Designing a Minibinder Against Limonene-1,2-epoxide Hydrolase

A protein surface that mixes grease and charge sets a binder two tasks at once. It must cover the nonpolar side chains with nonpolar groups of its own, and it must give the charged and hydrogen-bonding groups beside them suitable partners. The site here is of this kind. It lies mostly on the strands of limonene-1,2-epoxide hydrolase, an enzyme that uses water to open an epoxide ring, and it places methionine, isoleucine, alanine and proline close to glutamate, arginine and tyrosine. The binder is a minibinder of 65 residues. Its structures and its changes in binding are all computed; none has been measured.

Target sequence: MSNAELVRTFLERWDHSDIAGAFALMSTDIVYKNTGYPDAVGHEAVRNTLARLIDGTTPMTSVIHAVAENTDGIVMTERTDTLHHPNGAISFPVMGAFDVSNGLISGWRDYFDASIFKAG

Starting binder sequence: MLRLVIEFKDDDKDFPPLSPGSDKNVFVGYFNDAPDEKAEKKAGKRLMKRFKKISKKFDVRLEEV

Backbone model:
Amino acid sequence: MSNAELVRTFLERWDHSDIAGAFALMSTDIVYKNTGYPDAVGHEAVRNTLARLIDGTTPMTSVIHAVAENTDGIVMTERTDTLHHPNGAISFPVMGAFDVSNGLISGWRDYFDASIFKAG
Amino acid sequence: MLRLVIEFKDDDKDFPPLSPGSDKNVFVGYFNDAPDEKAEKKAGKRLMKRFKKISKKFDVRLEEV
């Protein structure tokens, strides 16, 4: 299974609310970097960062438009992510970069314009 | 086959580096799922436009190899 296939599977598990399956593809020392927030290191920190997604309060879905891989095994995804607030859904473009080590995702970096979430 | 190059000018601390552990903030790779050069060009054009919407510091290009 290529690193690109691993990353596609990871994102699909989130889309299908397979939380345990998504965590099973992350290394125990994963670093999750979300634009404008402190890094989340390890499963507990990721779970805390994504608590509302995980408990279903504000689900997130992703449409993957493109996936690319470099010779170092870093994966780039071009996505449209949708945050499903009770008051209305918000869709935005995301570039995600992923590191893979020993068949597990060890780095997850999402780039997006965080200003779309700020009050006007 | 076209090579995808994504650069991000890292003089803005709001975003993480593209390639951690490297002194270059660049991704050089290939689309995983483009069946031909026409599909690569279509995807590249879309990335150029959409990544600029994320940040003006993104630069995306395709290169002949």

On the target, M76, M95, I74 and P93 supply much of the grease, E69, E78 and R8 carry charge, and R109 and Y111 border the site. The starting binder meets them with two strands (I6; F27 to F31), a loop (F15 to P20), a helix (R46 to I54) and F58 on a third strand. This design is the first incumbent, and each variant below is compared with the incumbent of its moment.

Carrying R46→K and L47→E, the binder is predicted to be severely impaired in binding relative to the incumbent. Both positions are on the helix. In the incumbent, R46 forms a salt bridge with the target's E78 and its side chain hydrogen-bonds to the backbone of H65, while L47 packs against E78. The model finds no pose for the variant that it trusts, so its contacts cannot be compared. A likely factor is that E47 brings a negative charge towards the negative E78, though the two swaps are not separated.

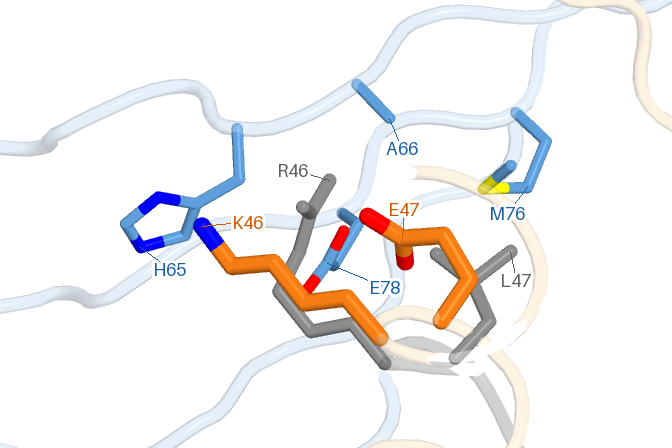
R46→K and L47→E, with the variant laid onto the earlier design's pose; old side chains are gray, new ones orange, and target residues H65, A66, M76 and E78 blue. These views use one predicted model apiece and draw its polar contacts as dashes; the discussion ignores those that don't recur across predictions.

Of the two, the incumbent and the variant with F27→W, D33→A and R50→K, the better predicted binder is the incumbent, by a wide margin. F27, on the second strand, covers A68, E69, N70, I74 and M76; W27 keeps only the last three. D33, in the loop after it, loses its salt bridge with the target's R8, since alanine has no charge. On the helix, K50 keeps the salt bridge with E78 and the packing on P93 but drops the hydrogen bonds to R79 and T80. Any of these losses may contribute, and the variant cannot say which matters most.

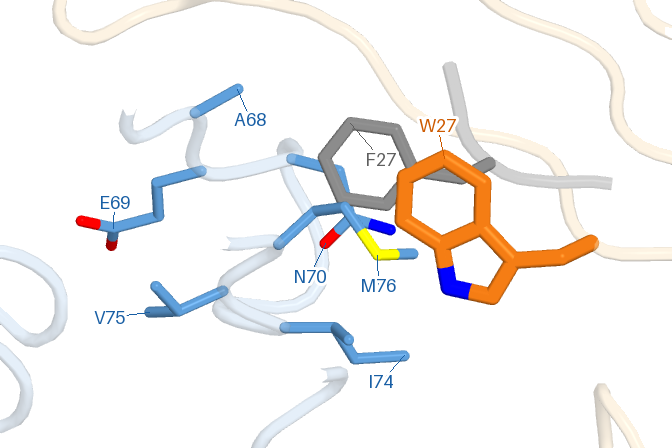
F27→W, with target residues A68, E69, N70, I74, V75 and M76.

Predicted affinity after L47→I stands above that of the incumbent, so this swap is carried forward. L47 packs on the target's E78; I47 does so too and also reaches M95. Because the swap is alone, the gain belongs to it. The probable reason is the added nonpolar contact with M95. The changes elsewhere are mixed: R50 now packs on E78, but N32 loses its contacts with A4 and V67.

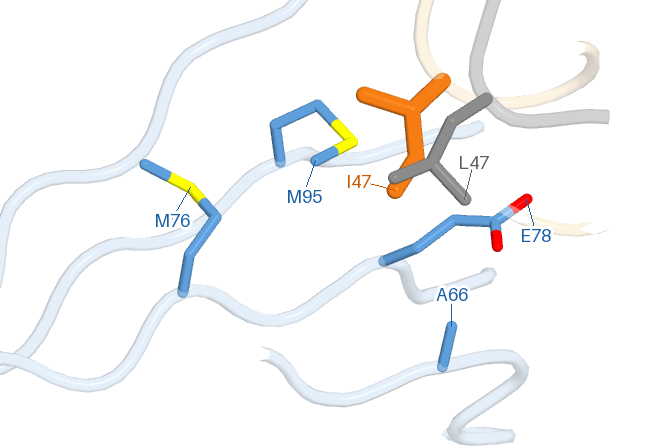
L47→I, with target residues A66, M76, E78 and M95.

Carrying L4→A and F27→L, the binder is predicted to bind far less well than the incumbent. L4, on the first strand, only grazes A68, and A4 has no steady contact. The larger visible change is at position 27, where leucine holds I74 and M76 but gives up A68, E69 and N70. Leucine is nonpolar but lacks the broad aromatic ring of phenylalanine, which may be why it covers less. L4→A could still share the blame.

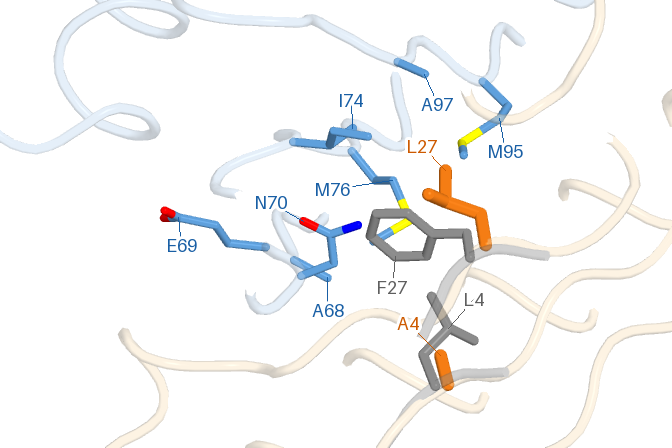
L4→A and F27→L, with target residues A68, E69, N70, I74, M76, M95 and A97.

Of the two, the incumbent and the F8→L variant, the better predicted binder is neither; they come out about level, and the incumbent stays. F8 sits on the first strand without a steady target contact, and L8 has none either. One nonpolar side chain replaces another away from the interface, which fits the lack of effect. Small rearrangements occur around R50 and F51.

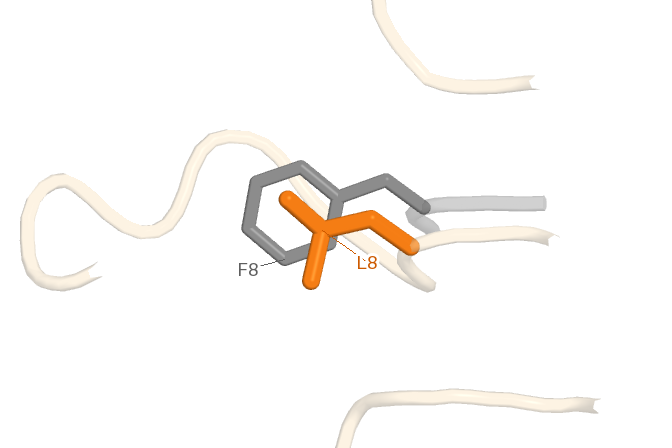
F8→L; no target residue is close enough to be drawn.

Predicted affinity after I6→V stands about level with that of the incumbent, and the swap is not kept. On the first strand, I6 packs on the target's M76, and so does V6. Valine is one carbon smaller but equally nonpolar, so it probably does the same job here. Nearby, F51 gains M76 and loses Y111.

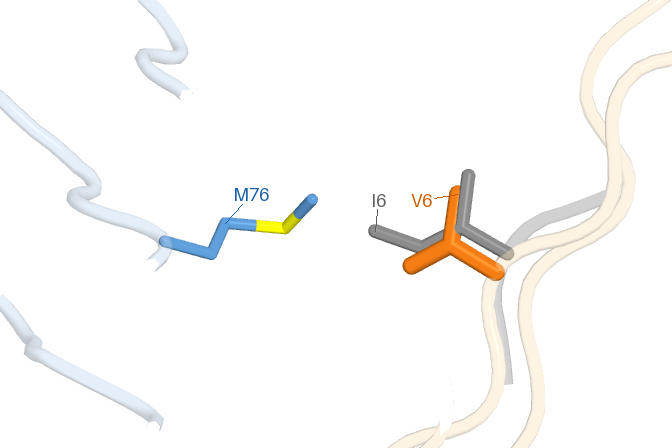
I6→V, with target residue M76.

Carrying L18→A, V28→I and K53→M, the binder is predicted to be impaired in binding relative to the incumbent. L18, in the loop, packs on Y111 and makes a backbone hydrogen bond to R109; A18 merely grazes R109. Its neighbor P17 also loses its backbone hydrogen bonds to R109 and Y111. Positions 28 and 53 touch the target only lightly before and after. The small alanine probably leaves Y111 poorly covered, but the three swaps arrive together.

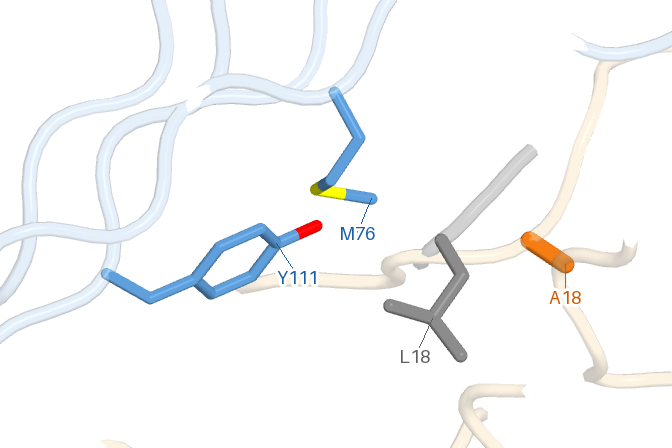
L18→A, with target residues M76 and Y111.

Of the two, the incumbent and the variant with S19→N, N32→K and K45→E, the better predicted binder is the variant, and all three swaps are carried forward. The clearest change is in the loop after the second strand: N32 only brushes V67 and E69, whereas K32 packs on A4, V67, A68 and E69 and makes a backbone hydrogen bond with V67. Lysine's positive charge plausibly suits the negative E69. N19 makes light contacts, and position 45 has no steady contact with either residue, so the credit leans towards K32 without being proved.

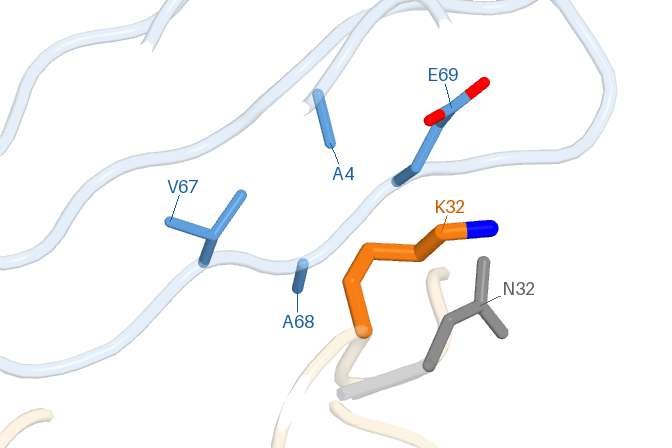
N32→K, with target residues A4, V67, A68 and E69.

Predicted affinity after L18→V stands below that of the incumbent. This swap is alone, so the loss is its own. Yet V18 keeps both of L18's listed contacts, the packing on Y111 and the backbone hydrogen bond to R109. On the helix, R50 gives up packing on E78 and M95 while F51 moves onto E78, P93 and V94. Valine's smaller side chain may fill the space less well, but the contacts do not settle the matter.

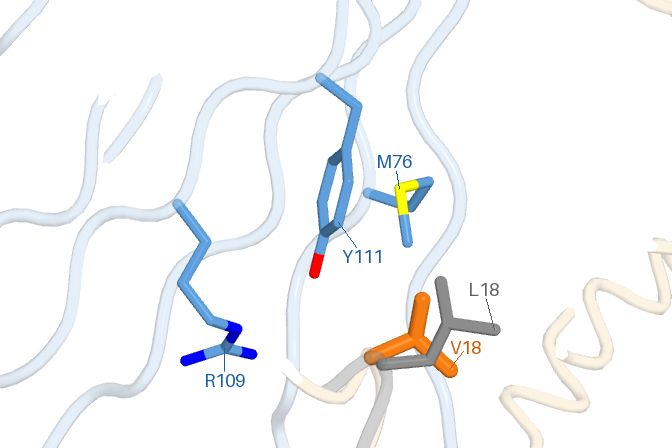
L18→V, with target residues M76, R109 and Y111.

Carrying G29→K and K53→R, the binder is predicted to be much impaired in binding relative to the incumbent. Both new side chains find partners: K29, on the second strand, hydrogen-bonds to the backbone of E69, and R53, on the helix, hydrogen-bonds to H65 and packs on E78. But the whole pose shifts. Y30 loses its backbone pairing with E69, F31 leaves A66, and K32 leaves A4. The new polar contacts apparently do not repay that disruption, and the swaps cannot be told apart.

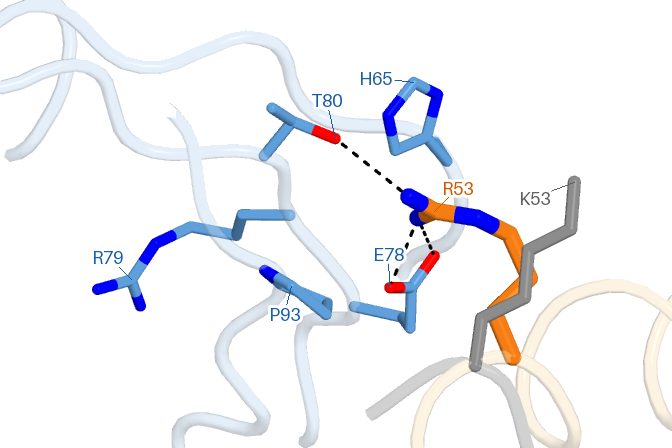
K53→R, with the old binder laid onto the new pose, and target residues H65, E78, R79, T80 and P93.

Of the two, the incumbent and the variant with P20→W, V28→Q and I54→N, the better predicted binder is the incumbent. In the loop, P20 packs on R109, while W20 turns to I74 and A97. On the helix, I54 packs on Y111 and F112, but N54 just touches F112 and D113. L18 also loses its contacts with R109 and Y111. Polar asparagine is a poor match for the two aromatic rings, a likely part of the loss, though not an isolated one.

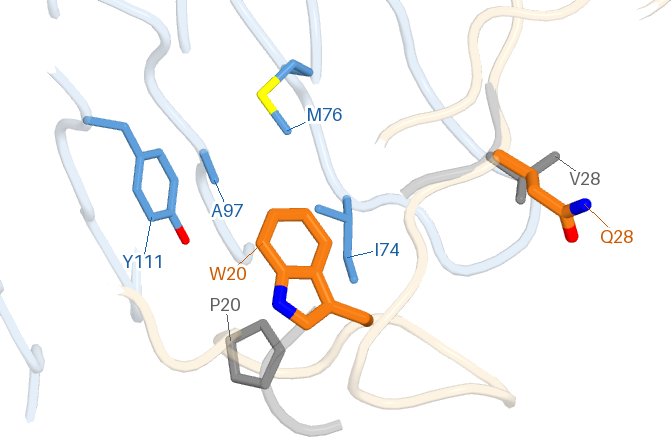
P20→W and V28→Q, with the old binder laid onto the new pose, and target residues I74, M76, A97 and Y111.

Predicted affinity after R50→N and F51→V stands below that of the incumbent. R50 reaches widely from the helix: a salt bridge with E78, hydrogen bonds to R79, V94 and T80, and packing on P93 and M95. N50 retains a single hydrogen bond to E78. Beside it, V51 holds M95 but loses Y111. Asparagine is short and uncharged, so it seems to replace neither the arginine's charge nor its packing, while F51→V may add to the loss.

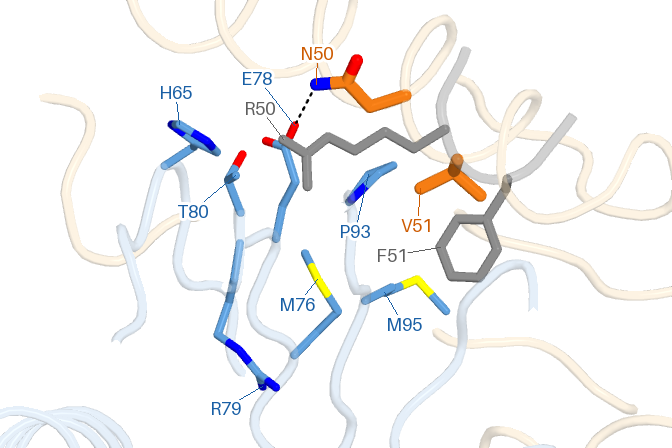
R50→N and F51→V, with target residues H65, M76, E78, R79, T80, P93 and M95.

Carrying F31→Y and I54→T, the binder is predicted to be far weaker in binding than the incumbent. Y31, on the second strand, still packs on A66, as F31 does. T54 loses the packing on Y111 and F112 and only skims F112 and D113. In the loop, P16, P17 and L18 all lose contacts with Y111. Threonine is smaller and more polar than isoleucine, which probably hurts beside these rings, but the share due to F31→Y is unknown.

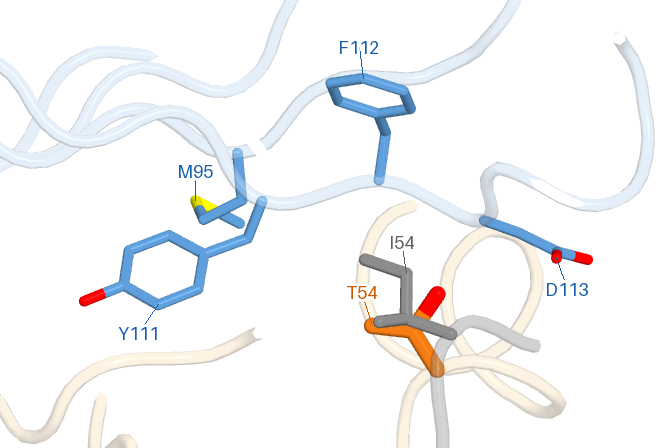
I54→T, with target residues M95, Y111, F112 and D113.

Of the two, the incumbent and the variant with I54→L and F58→A, the better predicted binder is neither, so the incumbent stays. L54 keeps the packing on Y111 and F112 and adds D113. On the third strand, A58 loses F58's contact with Y111. Leucine is as nonpolar as isoleucine, so position 54 probably keeps its role, and the ring at position 58 appears dispensable, at least beside L54.

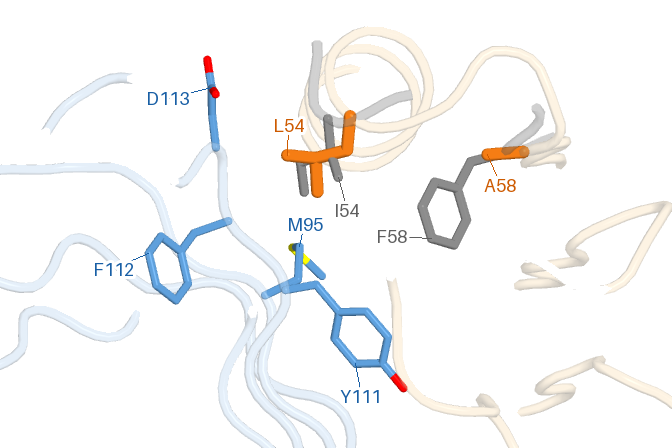
I54→L and F58→A, with target residues M95, Y111, F112 and D113.

Predicted affinity after P16→L, K32→E and I47→L stands below that of the incumbent. L16 keeps R109 but loses K33, Y111 and the backbone hydrogen bond to Y111. E32 retains most of its packing and its backbone bond to V67, yet sets a negative charge close to the negative E69. L47 loses M95. The repulsion at E69 is a reasonable suspect, but all three positions change for the worse on paper.

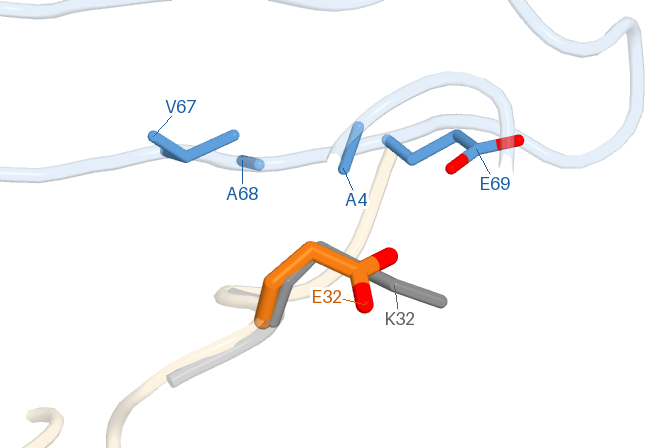
K32→E, with target residues A4, V67, A68 and E69.

Carrying I6→V and R50→V, the binder is predicted to be improved in binding relative to the incumbent, and both swaps are carried forward. V6 packs on M76 as I6 does. V50 gives up R50's salt bridge and all its hydrogen bonds but keeps the packing on P93 and M95. A nonpolar side chain suits those two neighbors, and R46 still forms a salt bridge with E78, which may soften the loss. Since I6→V alone is about neutral in an earlier background, R50→V is the likelier source of the gain.

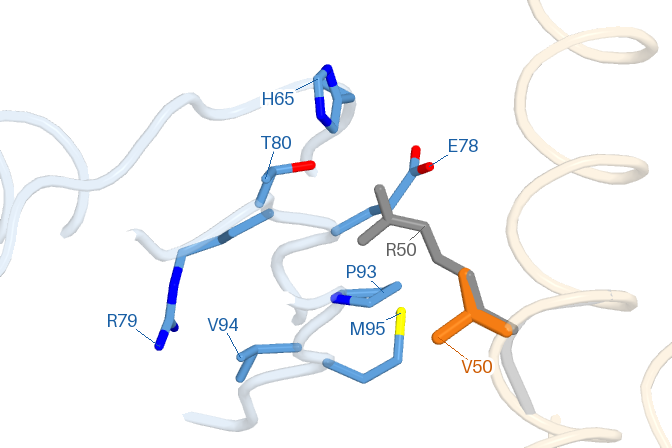
R50→V, with target residues H65, E78, R79, T80, P93, V94 and M95.

This last variant is the best of the series. It carries I6→V, S19→N, N32→K, K45→E, L47→I and R50→V, and is predicted to bind far better than the starting design, through an interface the model places with confidence.

Final binder sequence: MLRLVVEFKDDDKDFPPLNPGSDKNVFVGYFKDAPDEKAEKKAGERIMKVFKKISKKFDVRLEEV

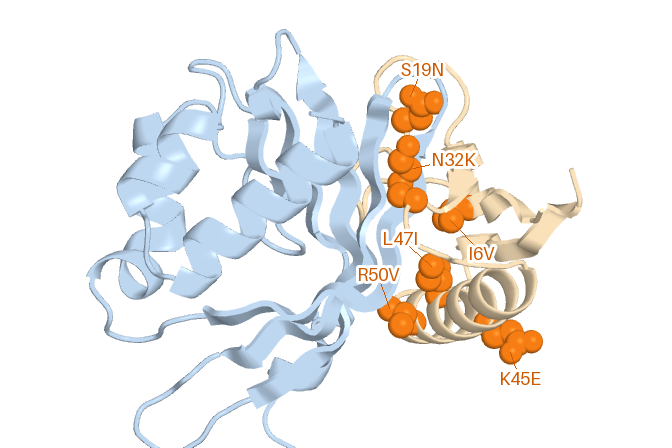
The whole final complex, with the target pale blue, the binder pale orange, and the side chains that differ from the start shown as orange spheres.

What does this target want from a binder? The predictions favor a nonpolar center with a few well-placed charges. F27 should stay phenylalanine: both tryptophan and leucine cover less of the A68 to M76 surface, and both appear in much weaker variants, though always with other swaps. On the helix, position 47 favors isoleucine, which reaches E78 and M95; this is among the best-isolated lessons. Position 50 favors valine against P93 and M95, whereas lysine and asparagine appear in losing combinations. Position 54 wants a nonpolar side chain, isoleucine or leucine, facing Y111 and F112, and not asparagine or threonine. In the loop, L18 is better left alone, since valine by itself costs predicted affinity, and P16 and P17 are worth keeping for their contacts with R109 and Y111.

Charge matters at the edges. A positive residue at 32 suits E69, R46 answers E78, and D33 answers R8, though none of these is tested alone. The predictions advise against placing negative charge near E69 or E78, and against new polar contacts that disturb the backbone pairing of Y30 with E69. Positions 6 and 8 tolerate modest nonpolar swaps. Whether the final design binds in reality remains unknown.